The surface covered by the binder consisted of a stretch of helix, the loop running out of it, and a second loop farther along the chain. It belonged to Cse2/CasB, a bacterial type I-E CRISPR-associated protein, and its partner was a helical minibinder of 81 residues.

Target sequence: MQNSQPEVVEKTPESLASIIGRISGLIASEHFPNSDRAALKRMNPKKEPPLSFYRFAFRHLSQNWQTQRKAWQAVLNGMALMSPHIHRPDQPLGKVLAEERYSEARLERLLGAGDEIQRTLILRAVRFLAAKKQAVNWVDIAYLLLTHEPDKRENLHMNIARHYYQNLESKEQ

Starting binder sequence: MLTEEIKDQITQFYYALQFTAEKKGKEVSLEKMYELFEKHKGNLYEIVKEIFGEDFELSKKSKEKVDYLNEFFKKEMKKLQ

This is the structural model for those sequences.
């Protein structure tokens, strides 16, 4: 760590994409402990997380994960539900939802929901994809769960909708 | 030469591999993984053979993931040409 300067507060934090690659790789591995995977799958967003969540978070998430614990619970819960078909950076969320025929009405509710309701709807969309064994770009999902600034959220929603409508016709008969 | 999408998938594979590396007593850094990726032009079977030896056999599930990733890397590297 040679980049520390007294005046500069700049740190090079691990990118979200790097974090997603790490944790999805761990959770998707056939060698990931079955008891830990099961505990992550059973998480209830309305209840305190199990010790398996805390152990995983302290070992593998960024140092400031605690400030957004509920979002990270949703990330780990969703990845465990989708295992082993979790993360593909070439499969934007909007594209995958369109190709798998996730309805416009569901997408509209998901994008229009507030933080707590949106986490619930995101996890329902994740269960939809898990049932189809369809991996997705989890960086897209993580941004939805972790981004609270209104302008950035609007941009995220617009990009998801763009990908969705660009790909909707390819799945129509 | 490595795009963010390629690095993302290399990272995902690297962390999945760490369970096997630990069991086999092999130490592989992410930087070494990038070097091996360049050396073998994205062929994960060759990378795994170099790390674990010619006799190492992947499970059926791991072979399916490797086949997918090899095709993904092949496509992504062609876009850079």
């Amino acid at each position: 760590m040679q980049n520390s300067q007294p005046e500069v507060v700049e740190k090079t934090p691990e990118s979200l994409a790097s974090i997603i690659g790490r944790i999805s790789g761990l959770i998707a591995s056939e060698h990931f402990p079955n008891s830990d995977r099961a505990a992550l799958k059973r998480m209830n967003p309305k209840k305190e997380p199990p010790l398996s969540f805390y152990r995983f978070a302290f070992r593998h998430l960024s140092q400031n994960w605690q400030t957004q614990r509920k979002a990270w619970q949703a990330v780990l819960n969703g990845m465990a539900l989708m295992s082993p078909h979790i993360h593909r950076p070439d499969q934007p969320l909007g594209k995958v939802l369109a190709e798998e025929r996730y309805s416009e009405a569901r997408l509209e509710r998901l994008l229009g929901a507030g933080d707590e309701i949106q986490r619930t709807l995101i996890l329902r969309a994740v269960r939809f994809l898990a049932a189809k064994k369809q991996a997705v770009n989890w960086v897209d999902i993580a941004y939805l769960l972790l981004t609270h600034e209104p302008d950035k959220r609007e941009n995220l929603h617009m990009n998801i909708a763009r990908h969705y409508y660009q790909n909707l016709e390819s799945k129509e008969q | 030469m490595l795009t963010e999408e390629i690095k993302d998938q290399i990272t995902q594979f690297y962390y999945a591999l760490q369970f096997t590396a630990e069991k086999k007593g092999k130490e592989v850094s992410l930087e070494k993984m990038y070097e091996l990726f360049e050396k073998h032009k994205g062929n994960l079977y060759e990378i795994v053979k170099e790390i674990f030896g010619e006799d190492f056999e992947l499970s059926k599930k791991s072979k399916e993931k490797v086949d997918y990733l090899n095709e993904f890397f092949k496509k992504e590297m062609k876009k850079l040409q």

All structures here were computed, and every statement about binding is a prediction drawn from a modelled interface, with nothing measured.

In the starting model, the binder's first helix lay across the site, with D8 and Q9 at the target's H87–P89 loop, T11, Q12 and Y15 along the target helix, and F19 where that helix gave way to a loop. Elsewhere on the binder, S59 reached the target's E30, while Y68 and F72 of the fourth helix met its R88 and D90. Each mutant was built on the current lead, the best design up to that point, and compared with it. Substitutions always refer to the binder.

With F19K, the binder was predicted to hold the target less firmly. F19 had rested against the target's L26, S29, H31 and F32, and the lysine mutant could not be placed on the target with confidence. A flexible, charged chain was probably a poor substitute for a flat ring among these leucine and aromatic side chains.

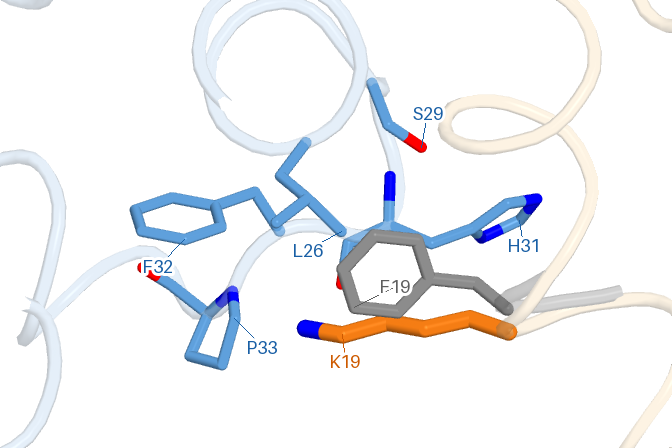
F19K, overlaid on the earlier design's pose, near target L26, S29, H31, F32 and P33, with the old side chain gray, the new one orange and target residues blue. Throughout, dashed lines are the polar contacts of just the one model drawn; the discussion ignores those that don't recur across predictions.

Q12Y was likely a setback for predicted binding. The glutamine had lain against G21 in the target helix and hydrogen-bonded to the backbone of H87, linking two parts of the site. No reliable pose emerged with tyrosine, whose rigid ring may have been too bulky for the space and unable to reproduce the amide's bond.

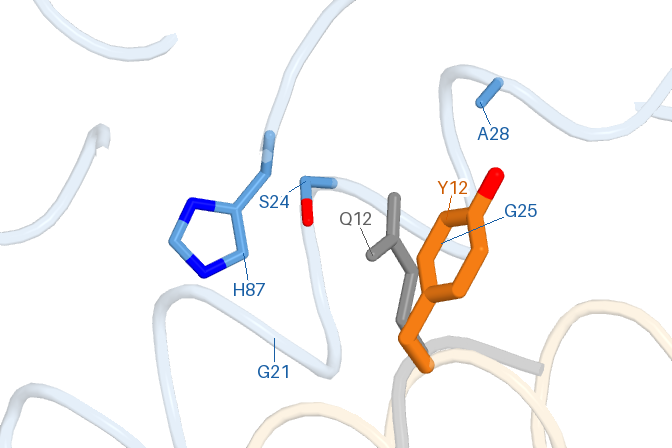
Q12Y with target G21, S24, G25, A28 and H87.

The Y15E mutant ranked as a computed regression from the current lead. Y15 had covered the target's R22 and L26, and its replacement left the binding mode uncertain. Glutamate might in principle have paired with the arginine, but it offered little to cover the leucine or the hydrocarbon stem of R22.

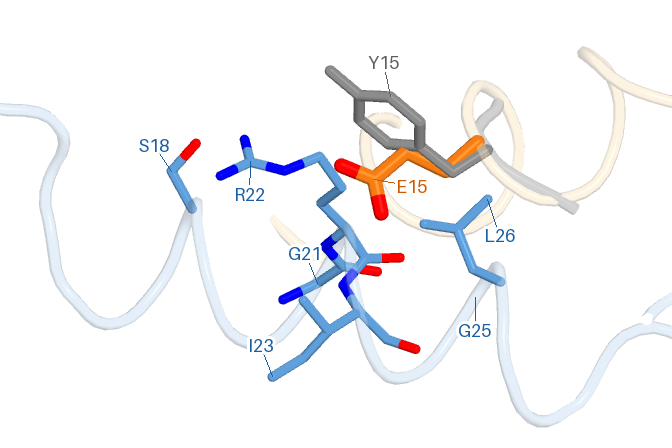
Y15E, overlaid on the earlier design's pose, near target G21, R22, G25 and L26.

F19L, by prediction, may have rendered the binder less potent than the current lead. Leucine kept the position nonpolar, yet gave no dependable pose to replace the one in which phenylalanine met the target's L26, S29, H31 and F32. Taken with the lysine result, this suggested that the ring's size and shape mattered as well as its hydrophobicity.

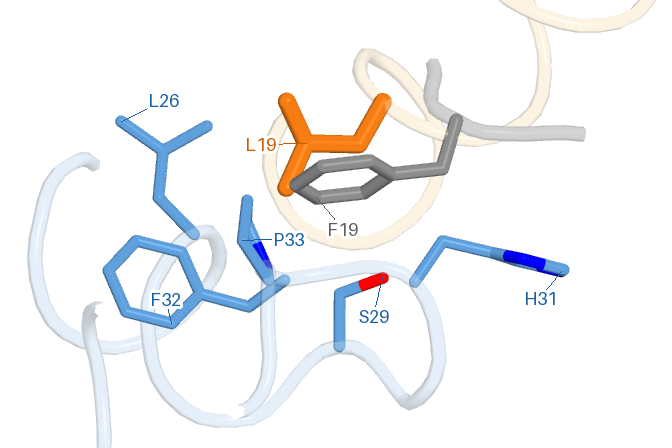
F19L with target L26, S29, H31, F32 and P33.

The mutant combining Q12Y and F19Y behaved as a compromised binder in the model. It altered both the glutamine bonded to the target's H87 backbone and the ring lying against L26 and F32, and no trustworthy complex resulted. Since Q12Y had already been unfavorable alone, the effect of the extra hydroxyl at position 19 remained unknown.

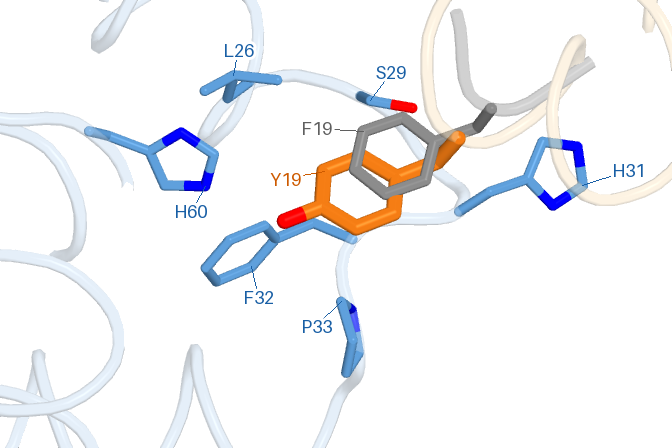
F19Y with target L26, H31, F32, P33 and H60.

With D8R and F19K together, the binder's predicted hold on the target weakened. D8 had hydrogen-bonded to the target's H87 and touched H87 and P89, while F19 had occupied the far end of the site. The mutant had no well-defined position on the target, but F19K alone had done as much, so the arginine could not be judged separately. The starting design remained the current lead.

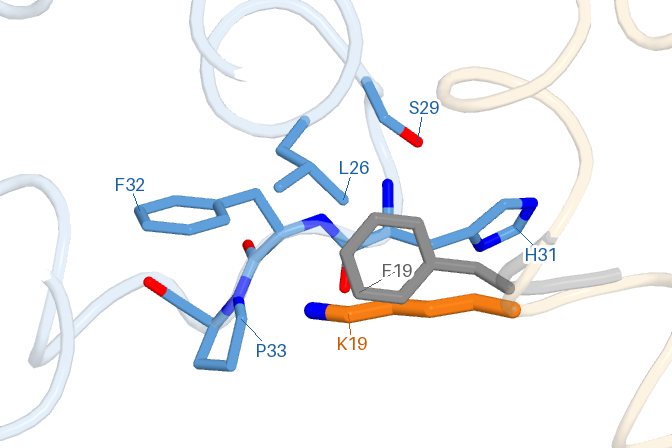
F19K, overlaid on the earlier design's pose, near target L26, S29, H31, F32 and P33.

Y15Q was probably a setback in computed affinity. Like glutamate, glutamine removed the ring that had lain on the target's R22 and L26 and left the pose unresolved. Because glutamine is neutral, negative charge could not be the whole explanation at this position, and loss of the broad aromatic surface was the likelier common cause.

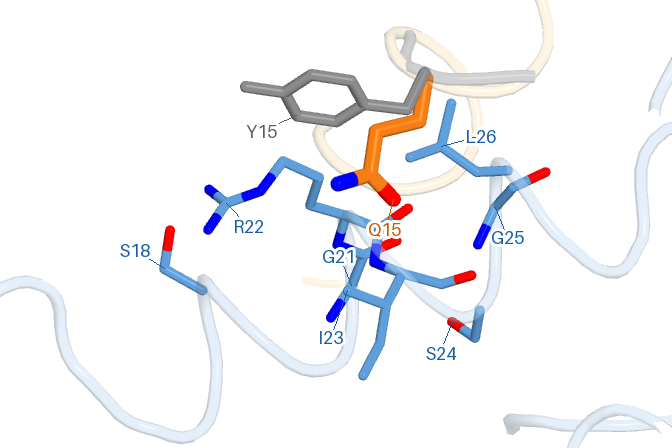
Y15Q, overlaid on the earlier design's pose, near target G21, R22, G25 and L26.

The D8N mutant ranked as a large predicted improvement on the current lead. Asparagine kept the hydrogen bond to the target's H87 and added one to the backbone of A17, although the aspartate's packing against H87 and P89 was lost. The two side chains are almost the same size, but an amide can donate a hydrogen bond to a backbone carbonyl, which a carboxylate cannot. That ability, perhaps with the lower cost of shielding a neutral group from water, plausibly explained the gain. This mutant became the current lead.

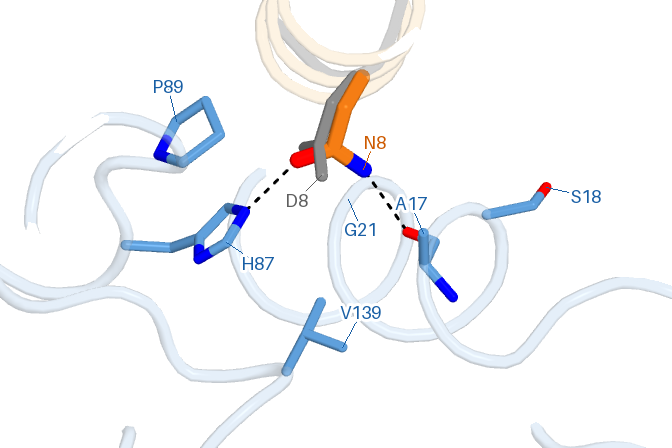
D8N with target A17, S18, G21, H87 and P89.

Q9R may have made the binder far less potent, according to the model. Glutamine had simply rested on the target's P89. Arginine kept that contact, hydrogen-bonded to the H87 backbone and lay against R88, which brought two positive charges close together. Elsewhere the binder's N8 gained contact with P89, and its A16 lost contact with the target's G25. Charge repulsion may have outweighed the added interactions.

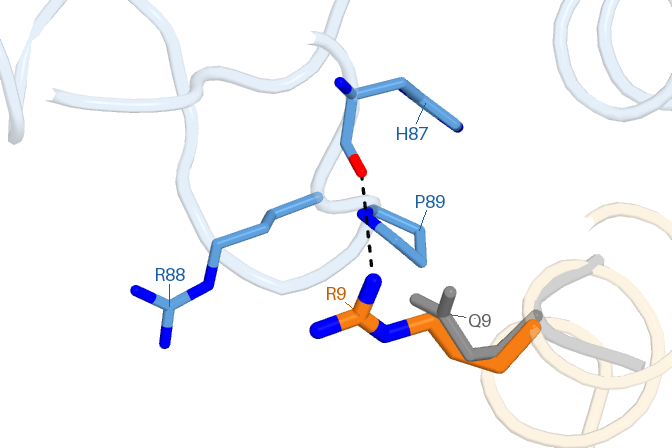
Q9R with target H87, R88 and P89.

Mutant Y15E, now made in the presence of N8, behaved in the prediction as a severely compromised binder. Once again, no credible pose survived removal of the ring from the target's R22 and L26. The new hydrogen bond at position 8 evidently could not compensate for that loss.

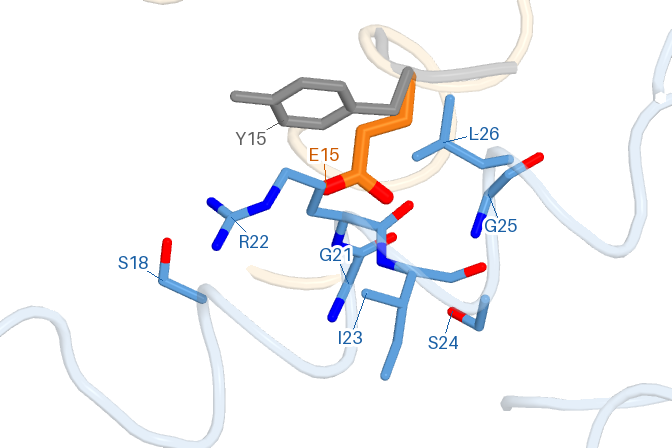
Y15E, overlaid on the earlier design's pose, near target G21, R22, S24, G25 and L26.

With E5L, the binder was expected to grip the target more firmly. Glutamate had touched the target's P89, whereas leucine lay against both P89 and D90, and the binder's N8 also came into contact with P89. A nonpolar side chain suits the face of a proline ring, and the substitution also removed a negative charge from the neighborhood of D90. Either effect could have contributed. L5 joined N8 in the current lead.

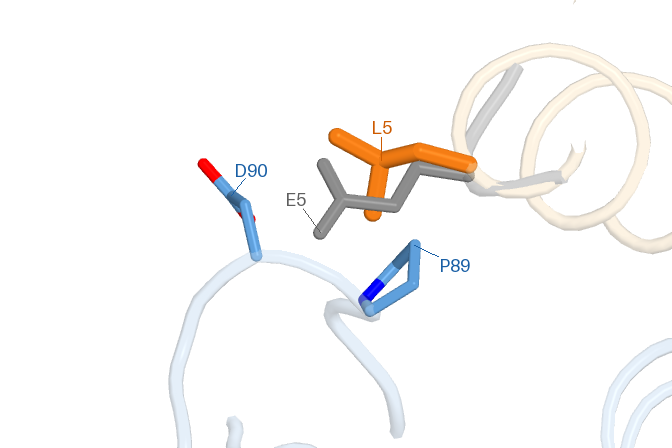
E5L with target P89 and D90.

The pairing of A16Y with Y68D was likely an improvement in modelled binding. Alanine had touched the target's G25, and tyrosine extended that contact to A28 and S29 while keeping the backbone hydrogen bond to S29. Such small residues leave room for a ring to lie close to a helix. At position 68, aspartate formed a salt bridge with the target's R88 in place of tyrosine's hydrogen bond and packing.

Among the other binder residues, F19 gained contact with the target's P33 and F72 with R88, while Q12 ceased to pack against H87. Both substitutions were chemically sensible, but neither was tested alone, so the credit could not be divided. Both were carried into the current lead.

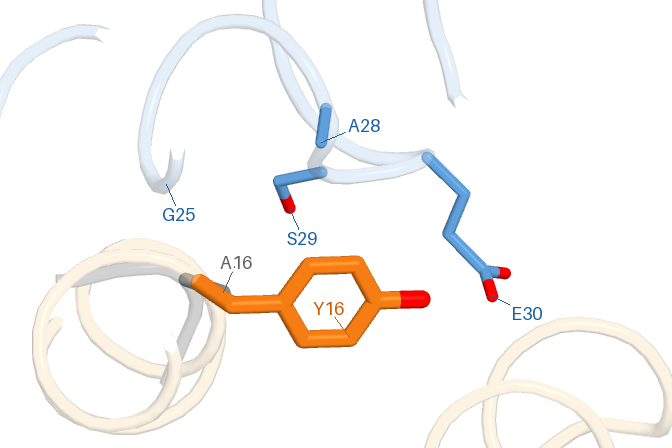
A16Y with target G25, A28, S29 and E30.

The E76Q mutant registered no appreciable change from the current lead in predicted binding. It replaced a close approach of like charges, between the binder's E76 and the target's D90, with a hydrogen bond. The contacts alone did not explain why this brought no benefit, although water may have screened the original repulsion. E76 was retained.

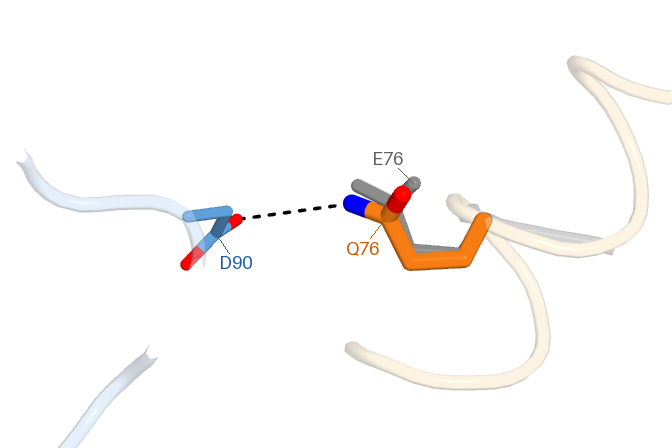
E76Q with target D90.

Q9P may have left the binder much less potent than the current lead, as computed. Proline still touched the target's P89, but the binder's L5 lost D90, N8 lost P89, and the distant S62 lost its hydrogen bond to E30; only T11 gained a contact, with R22. Proline lacks the backbone NH that sustains a helix, so these scattered changes may have reflected distortion of the first helix and a shift in the binder's seating.

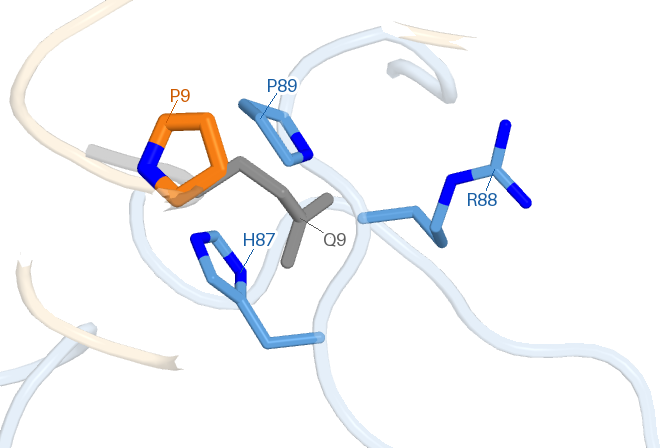
Q9P with target H87, R88 and P89.

The mutant carrying Q9M and S62T behaved in the model much like the current lead. Methionine rested on the target's P89 as glutamine had, and threonine preserved serine's hydrogen bond to E30. Position 9 thus seemed to accept an uncharged, helix-compatible replacement, and position 62 another hydroxyl, though they were tested only together. Neither substitution was kept.

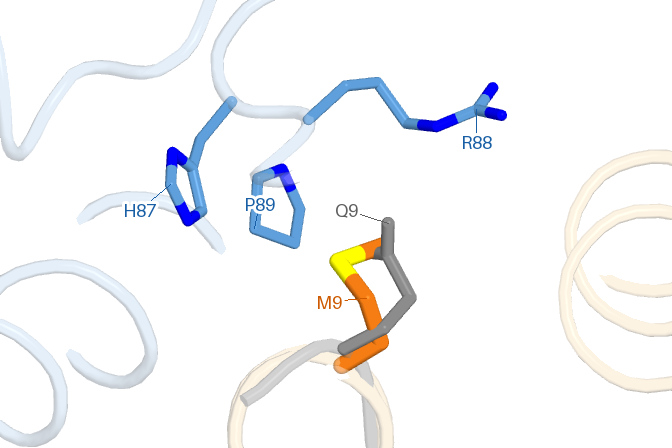
Q9M with target H87, R88 and P89.

With Y15R, the modelled hold on the target was less firm. Arginine reached the target's R22, G25 and L26, as tyrosine did in the current lead, but placed its positive charge beside R22. The binder's T11 and Q18 gained contacts with R22 and L26 respectively, while Y16 lost G25 and D68 lost its salt bridge to R88. Repulsion probably added to the cost of removing the ring, a loss shared with the glutamate and glutamine mutants.

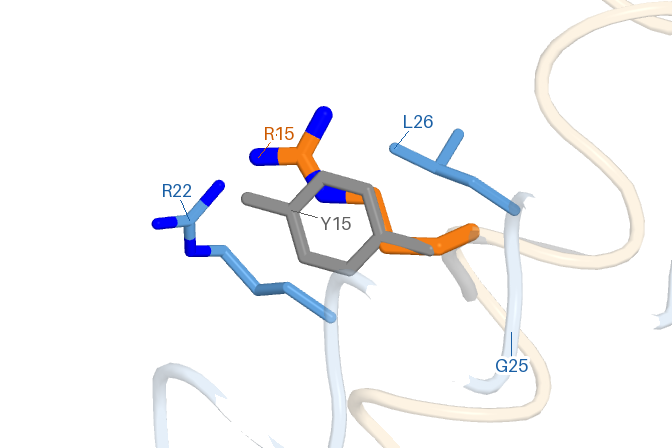
Y15R with target R22, G25 and L26.

Y15W together with Y16W was likely a wash for predicted affinity. W15 stayed on the target's R22 and L26 but no longer touched G25. W16 covered G25, A28 and S29, without the backbone hydrogen bond to S29. The result was consistent with a preference for aromatic rings along this helix, with no net reward for larger ones, although opposing effects could have cancelled. Both tyrosines stayed.

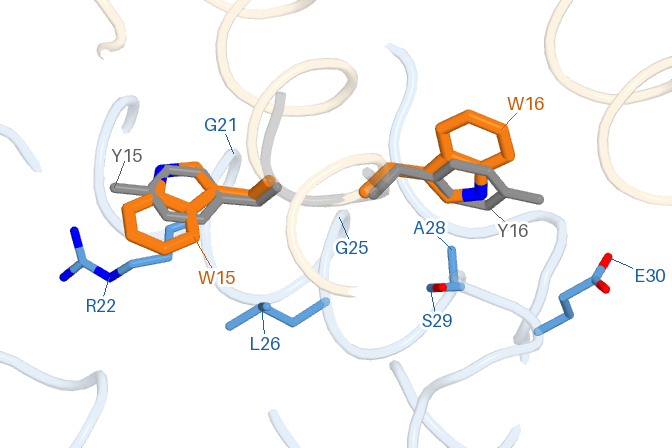
Y15W and Y16W with target R22, G25, L26, A28 and S29.

The K61R mutant ranked about level with the current lead in computed binding. Lysine had only grazed the target's E30, and arginine lay against it more fully without forming a salt bridge. Exchanging one positive side chain for another apparently mattered little here, and K61 was retained.

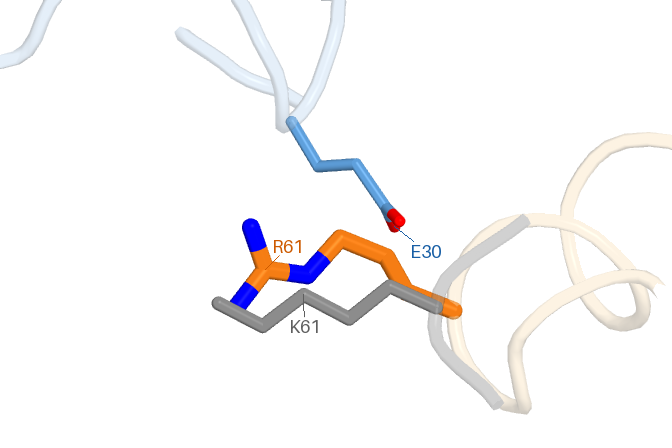
K61R with target E30.

The best design overall carried E5L, D8N, A16Y and Y68D. It was predicted to bind far better than the starting design, and its interface was modelled with confidence.

Final binder sequence: MLTELIKNQITQFYYYLQFTAEKKGKEVSLEKMYELFEKHKGNLYEIVKEIFGEDFELSKKSKEKVDDLNEFFKKEMKKLQ

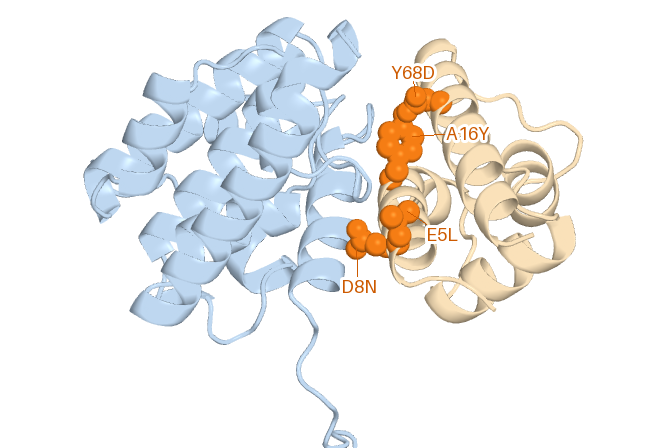
The whole final complex, with the target pale blue, the binder pale orange and the side chains that differ from the start shown as orange spheres.

The predictions favored an interface carried mainly by the binder's first helix, with aromatic rings over the target helix and the loop after it. Phenylalanine suited position 19, against the target's L26, H31, F32 and P33, and a ring suited position 15, across R22 and L26. Toward the target's other loop, they favored slim, neutral amides able to bond to the backbone: asparagine at 8, reaching A17 and the H87 side chain, and glutamine at 12, reaching the H87 backbone and S24. Leucine was preferred to glutamate at position 5, over P89. Tyrosine at 16, over G25 and A28, and aspartate at 68, opposite R88, were favored as a pair. The substitutions tried at 61, 62 and 76, around the target's E30 and D90, made little difference.

The same predictions argued against replacing the rings at 15 and 19 with nonaromatic side chains, putting a bulky ring at 12, or introducing proline into the first helix at 9. They also disfavored arginine at 9 or 15, where it faced the target's own R88 or R22 and the design fared worse despite forming new contacts.